# Side-chain replacements in a minibinder against a YlxR family protein

The target was a YlxR family protein from Actinomycetota: MDRRREPQRSCVGCGRASGRSALLRIALGPGGVVLADPSGRLPGRGAYVHRTSVCVEQAIRRGSIARSLRSGVGPEEARKLREVVERMQGNG

The starting minibinder had this sequence: NPLTDEDYEYLEKAYKLLDEYVKKGKYKEAEKVIKEAVKKFGIKPEDIELAKNFYINQDSESLEKLAKNGFDGAQIFLIMYAHVVKKALQ

All structures and effects on binding described here were computed, and none was measured.

1. The first design, Ile56→Phe/Asn57→Leu, was predicted to bind about as well as the start, which remained the parent sequence. In binder helix 3, position 56 gave up a backbone hydrogen bond to target Lys80, while position 57 gained one to target Arg87. Elsewhere, binder Tyr55 lost its hold on target Pro30 and Val33, while binder Ser60 and Glu64 found new partners. The gains and losses may have cancelled.

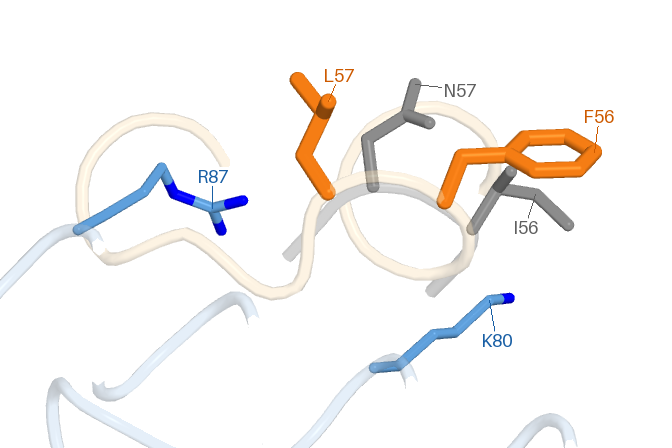
Ile56→Phe/Asn57→Leu with the old binder laid onto the new pose, showing old side chains in gray, new ones in orange, and target Lys80 and Arg87 in blue. Each close-up shows one of several predicted models, with close polar atoms joined by dashes; only those that persist from model to model count as bonds in the text.

2. Phe77→Tyr was predicted to improve binding, and this design became the parent sequence. Both rings, projecting from helix 5, lay against target Gly29, Pro30 and Pro43. The added hydroxyl had no evident partner, although binder Glu64 gained a hydrogen bond to target Ser39 and a salt bridge to target Arg41. The local contacts did not explain the advantage of tyrosine.

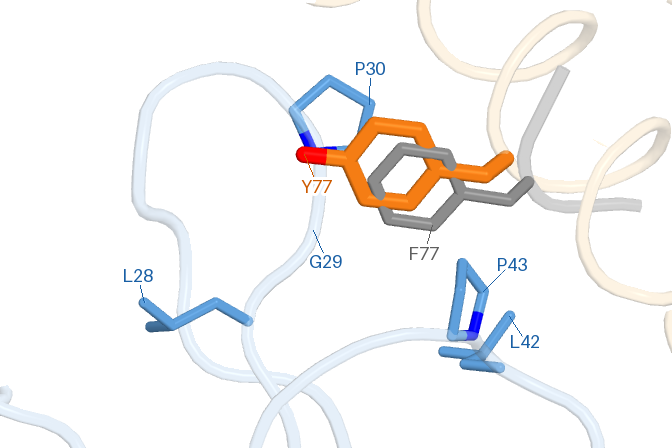
Phe77→Tyr beside target Gly29, Pro30 and Pro43.

3. Tyr77→Thr gave a poorer predicted binder, so tyrosine stayed. Threonine still reached target Pro30 and Pro43 but no longer met Gly29. Glycine and proline offer surfaces that suit the flat face of an aromatic ring, and a short, branched side chain probably covered too little of them.

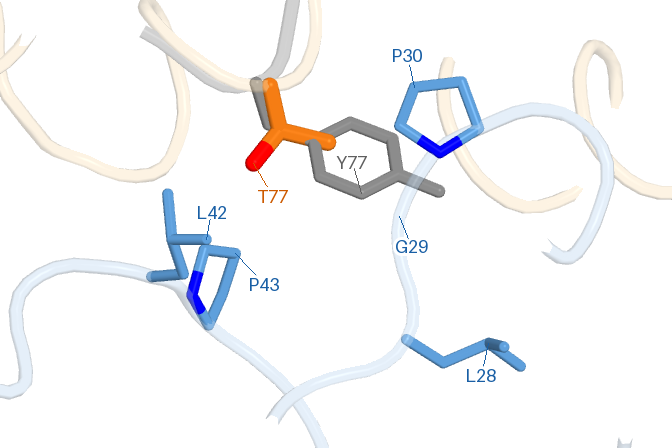
Tyr77→Thr with target Gly29, Pro30 and Pro43.

4. With Phe54→Ala/Tyr81→Glu, the design was predicted to bind far worse and was dropped. In the parent sequence, Phe54 of helix 3 rested on target Leu35 and Leu42, and Tyr81 of helix 5 on target Pro30. The variant could not be placed reliably on the target. Removing two rings from nonpolar surfaces, and putting a charge in place of one, was a plausible cause, but the effects could not be separated.

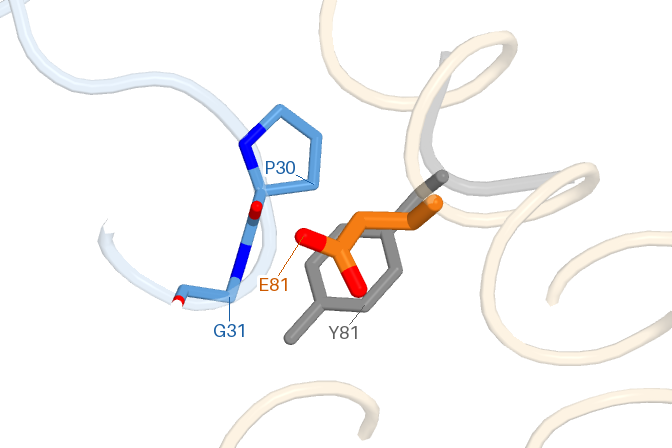
Tyr81→Glu near target Pro30 and Gly31, with the variant laid onto the earlier pose.

5. The single replacement Tyr81→Ala was predicted to impair binding and was not kept. Alanine still touched target Pro30, though presumably over less surface than a ring. Binder Glu64 also lost its bonds to target Ser39 and Arg41. New contacts from binder Tyr15 and Leu63, to target Pro43 and Pro38 respectively, apparently did not make up the difference.

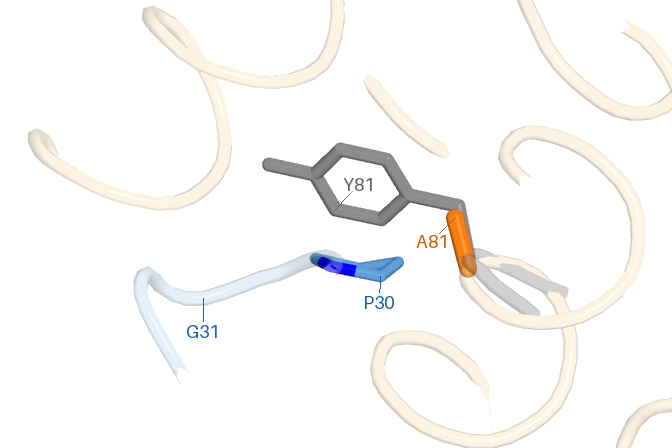
Tyr81→Ala next to target Pro30 and Gly31.

6. The Met80→His design was expected to be a much weaker binder, and methionine was retained. From helix 5, Met80 had reached among target Pro30, Leu35 and Leu42; with histidine, no dependable complex emerged. Because this replacement came alone, it marked position 80 as sensitive. A flexible, nonpolar chain probably fitted this hydrophobic patch in a way that a rigid, polar ring could not.

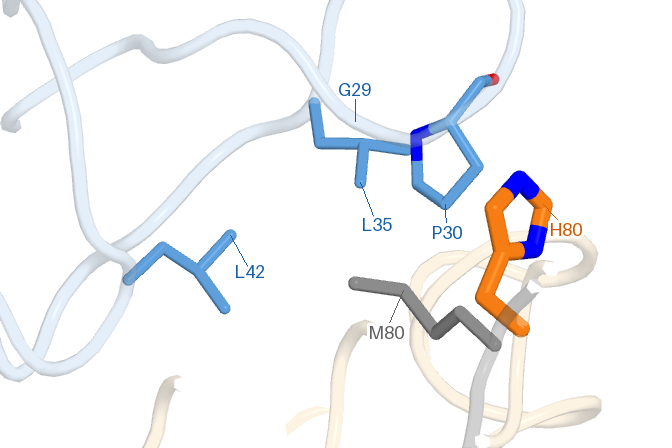
Met80→His superimposed on the earlier pose, among target Pro30, Leu35 and Leu42.

7. Leu63→His/Tyr77→Trp produced a far poorer predicted binder, leaving the parent sequence unchanged. Leu63, in helix 4, had only grazed target Asp37 and Ser39, whereas Tyr77 had covered target Gly29, Pro30 and Pro43. The new binding arrangement was too uncertain to interpret. Tryptophan may have been too bulky for that site, though the polar histidine could also have been responsible.

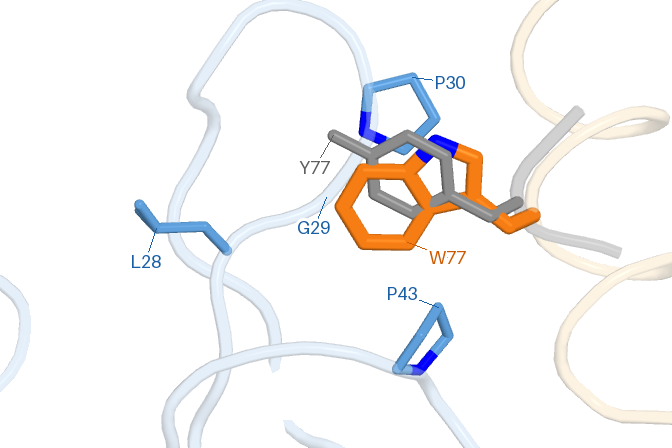
Tyr77→Trp alongside target Leu28, Gly29, Pro30 and Pro43.

8. Gln58→Leu/Tyr81→Leu was predicted to impair binding severely and was discarded. The binder's loop residue Gln58 had lain against target Leu35 and Lys80 while hydrogen bonding to the backbone of target Ala36, a bond that a leucine side chain cannot make. The second replacement removed the ring resting on target Pro30. Either loss could have mattered, and there was no trustworthy model of the complex to inspect.

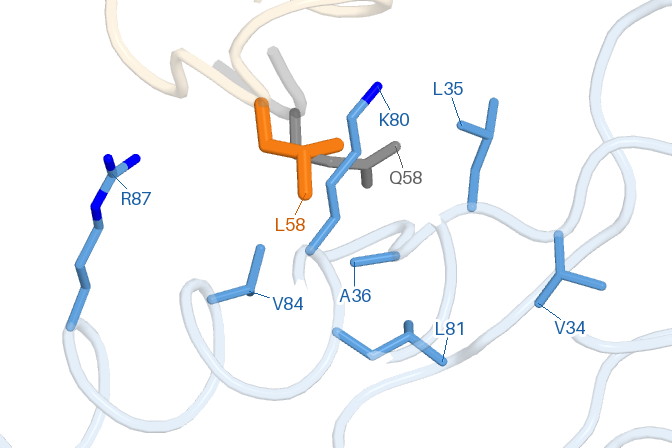
Gln58→Leu amid target Leu35, Ala36, Lys80 and Val84.

9. The design carrying Gln58→Thr/Leu63→Phe was predicted to bind much worse and was set aside. Thr58 contacted target Lys80 and Val84 but lacked the Leu35 contact and the hydrogen bond to Ala36, perhaps because it was too short. Phe63 settled against target Ser39 and Leu42, while binder Glu64 lost its polar bonds and binder Ala67 left target Arg41. The extra aromatic packing thus came with losses nearby, and neither replacement could be blamed alone.

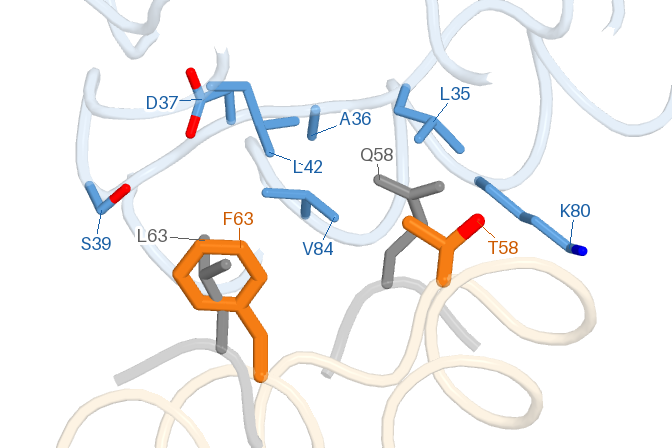
Gln58→Thr/Leu63→Phe with target Leu35, Ala36, Ser39, Leu42, Lys80 and Val84.

10. Phe54→His/Asn57→Arg yielded a better predicted binder, and both replacements entered the parent sequence. His54 exchanged the packing on target Leu35 and Leu42 for a hydrogen bond to the backbone of target Ala36. Position 57, previously without a stable partner, bonded to target Arg87 through its backbone, so the contact was no evidence that its new charge helped. Binder Ser60 also met target Pro38 and Ser39. Together, the gains seemed to outweigh losses such as the packing of binder Met80 against target Leu35.

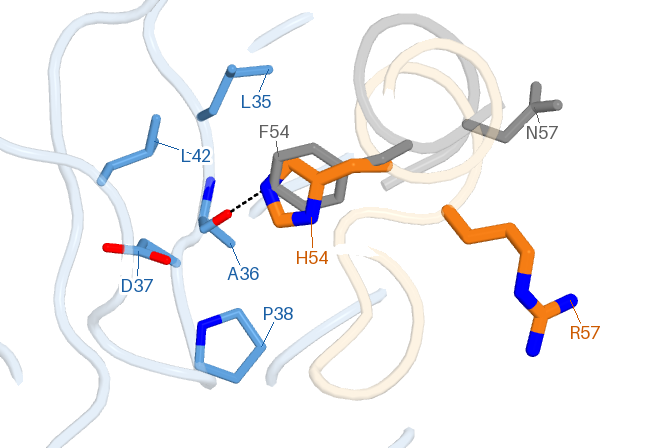
Phe54→His/Asn57→Arg near target Leu35, Ala36, Pro38 and Leu42.

11. Met80→Arg/Val84→Tyr was predicted to impair binding greatly, and neither replacement was kept. Both original helix 5 residues had touched target Pro30, and Met80 also reached target Leu42. The variant had no well-defined position on the target. A charge on this nonpolar patch was probably unfavorable, in line with the histidine result at position 80, but crowding by the larger Tyr84 remained possible too.

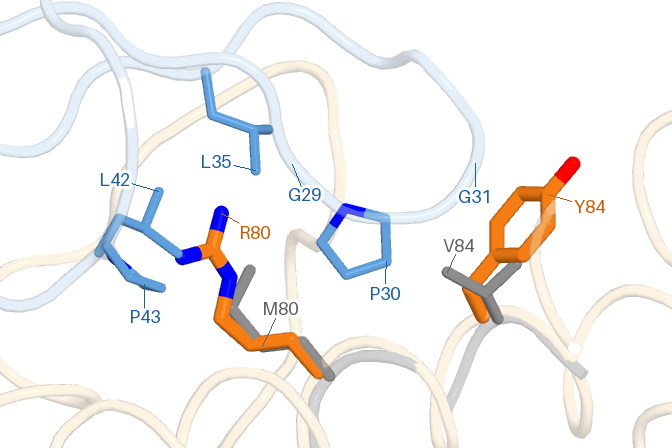
Met80→Arg/Val84→Tyr overlaid on the earlier pose, with target Pro30, Leu35 and Leu42.

12. The His54→Phe/Ala67→Phe/Tyr81→His design was expected to be a stronger binder and became the parent sequence. The restored Phe54 gave up the hydrogen bond to target Ala36 and lay against Leu35, Pro38 and Leu42. In helix 4, Phe67 kept alanine's contact with target Arg41 and extended to Ser39, while binder His81 maintained a ring on target Pro30. Binder Tyr55 also regained its packing on that proline. Broader surface coverage was a likely explanation, although no single replacement could take the credit.

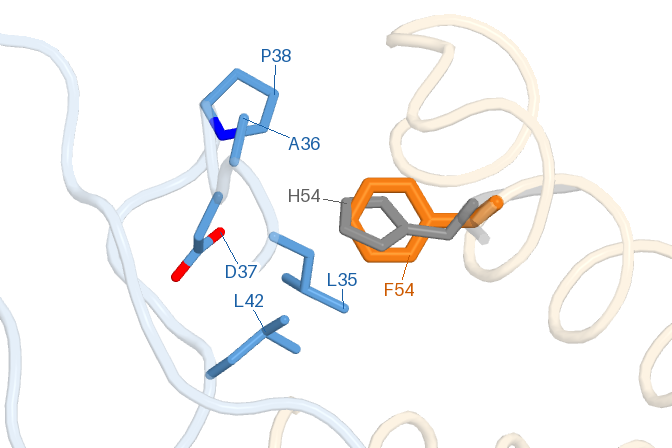
His54→Phe beside target Leu35, Ala36, Pro38 and Leu42.

13. Tyr15→Met/Ile76→Ala left predicted binding essentially unchanged, so the parent sequence stood. Position 15 in helix 1 largely withdrew from target Pro43, as did position 76 in helix 5 from target Leu42. Binder Met80 picked up a contact with that leucine, which may have compensated. Alternatively, both original contacts contributed little.

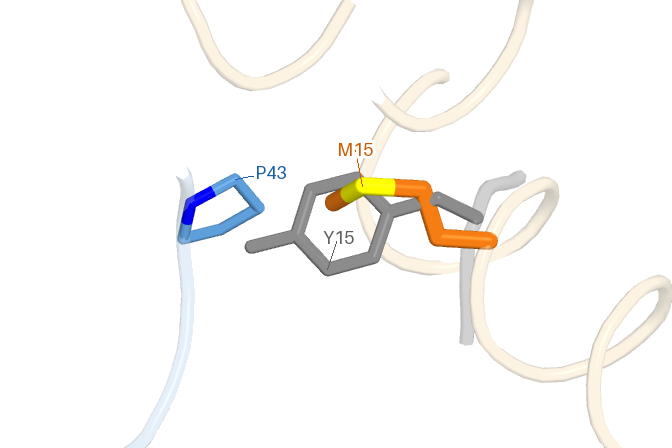
Tyr15→Met next to target Pro43.

14. Gln58→Trp/Asp59→Tyr made a much poorer predicted binder and was rejected. In this binder loop, Gln58 had contacted target Leu35 and Lys80, hydrogen bonded to the Ala36 backbone, and used its own backbone to bond to target Arg87. Binder Asp59 had merely brushed that arginine. No reliable binding mode was found for the variant. Two large rings may have crowded the loop while also removing glutamine's amide.

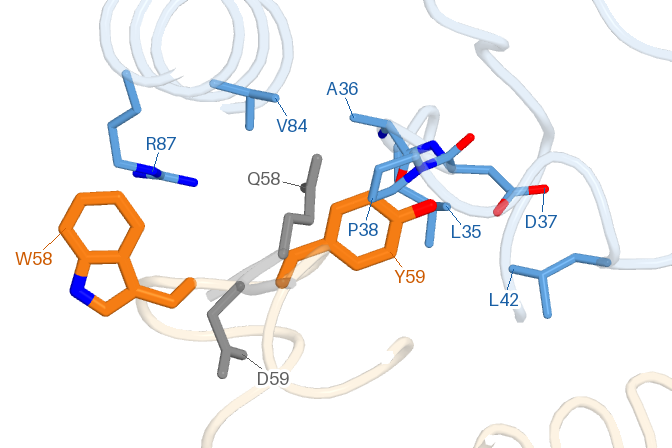
Gln58→Trp/Asp59→Tyr placed on the earlier pose, near target Leu35, Ala36, Val84 and Arg87.

15. With Asp19→Ile/Arg57→Lys, the design was predicted to bind far worse and was not carried forward. Position 19 in helix 1 went from skimming target Pro30 to skimming Gly31, and Lys57 made a backbone hydrogen bond to target Arg87, which binder Arg57 had by then only grazed. These local changes hardly explained so large an effect. Indirect losses may have mattered more: binder Tyr55 gave up both its hydrogen bond and its packing with target Pro30, although its backbone gained a bond to target Lys80.

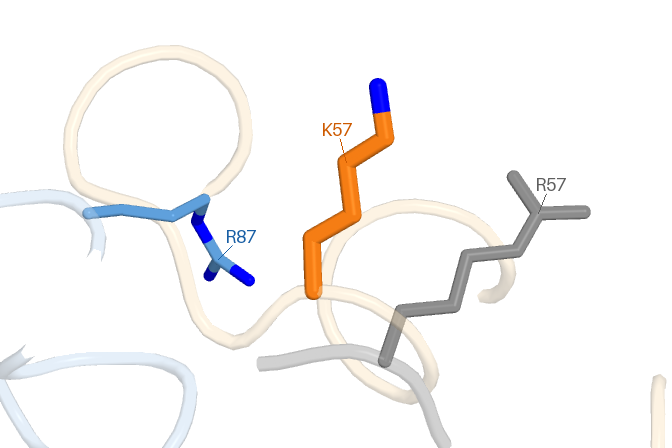
Arg57→Lys beside target Arg87.

16. Tyr15→Ile/Ser60→Leu was predicted to improve binding and was adopted into the parent sequence. Ile15 lost tyrosine's contact with target Pro43, whereas Leu60 in helix 4 sat against target Pro38, which serine had scarcely reached. Binder Met80 also recovered its contact with target Leu35. The nonpolar pairing of leucine and proline offered the most direct explanation, though that replacement was not tested alone.

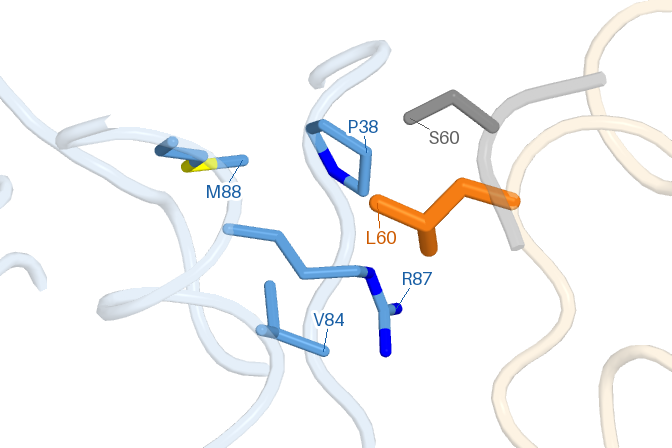
Ser60→Leu with target Pro38, Val84, Arg87 and Met88.

17. The Ile56→Glu/Lys86→Met design was expected to be neither a stronger nor a weaker binder, and the parent sequence was retained. Position 56 kept its hydrogen bond to target Lys80, which used the binder's backbone and so did not require isoleucine. Glutamate formed no salt bridge with that lysine. Position 86, in helix 5, had no lasting contact with the target in either form.

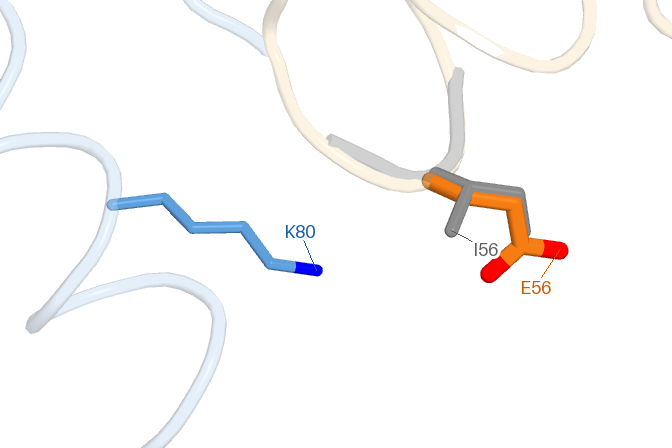
Ile56→Glu next to target Lys80.

18. Phe54→Met/Gln58→Arg gave a far poorer predicted binder and was dropped. Met54 held on to target Leu35 but lost Leu42. Arg58 hydrogen bonded to the target backbone at Val34 instead of Ala36 and formed a salt bridge with target Glu77, but it also brought its positive charge close to target Lys80. Repulsion, the missing Ala36 bond and reduced packing may together have outweighed the new polar contacts.

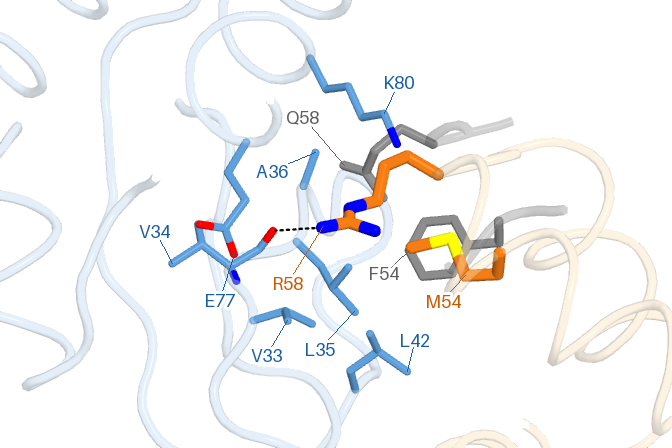
Phe54→Met/Gln58→Arg among target Val34, Leu35, Ala36, Leu42, Glu77 and Lys80.

19. Phe54→Ser/Gln58→Ile/Tyr77→Ser was predicted to impair binding severely, so the parent sequence stayed. Ser54 had no consistent partner, Ile58 met target Val84 and Arg87 instead of Leu35, Ala36 and Lys80, and Ser77 retained only target Pro43. The binder shifted, bringing its Asp19 and Lys23 to target Gly31 and losing the hydrogen bonds of its Tyr55 and Ile56. Removing several anchors at once probably left too little to hold the original orientation.

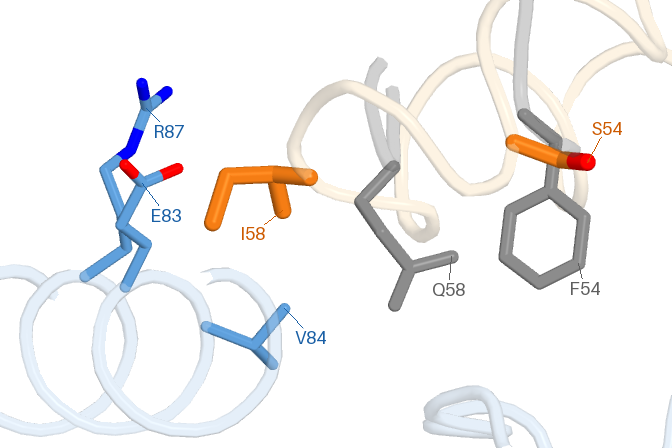
Phe54→Ser/Gln58→Ile near target Glu83, Val84 and Arg87, with the old binder laid onto the new pose.

Design 16 was the best overall and was predicted to bind far better than the start. It carried Tyr15→Ile/Asn57→Arg/Ser60→Leu/Ala67→Phe/Phe77→Tyr/Tyr81→His, and its interface was modelled with confidence.

Its sequence was: NPLTDEDYEYLEKAIKLLDEYVKKGKYKEAEKVIKEAVKKFGIKPEDIELAKNFYIRQDLESLEKLFKNGFDGAQIYLIMHAHVVKKALQ

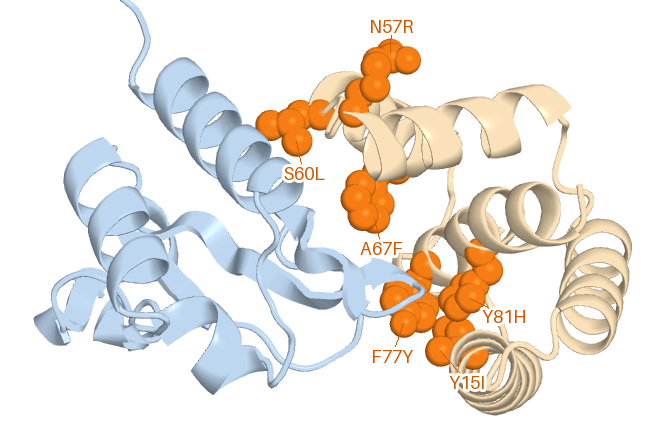
The whole final complex, with the target in pale blue, the binder in pale orange, and side chains that differ from the start as orange spheres.

Against this target, the predictions favored covering the nonpolar surface formed by its Pro30, Leu35, Leu42 and Pro43. On the binder, that meant tyrosine at 77, ahead of phenylalanine or threonine, a flexible, nonpolar methionine at 80, and a ring at 81. Position 54 also appeared to need a ring, either phenylalanine spanning the two target leucines or histidine bonding to the nearby backbone. Leu60 on target Pro38 and Phe67 on target Ser39 and Arg41 extended the interface, although each arrived with other replacements.

The favored designs also kept hydrogen bonds to the target's backbone, from binder Tyr55 to Pro30 and from binder Gln58 to Ala36. Every design that replaced Gln58 was a far poorer predicted binder, though none changed it alone. Binder positions 15, 56, 76 and 86 were more tolerant. The predictions argued against polar or charged residues at 80, small side chains at 54, 77 or 81, and giving up the glutamine at 58, even for a salt bridge.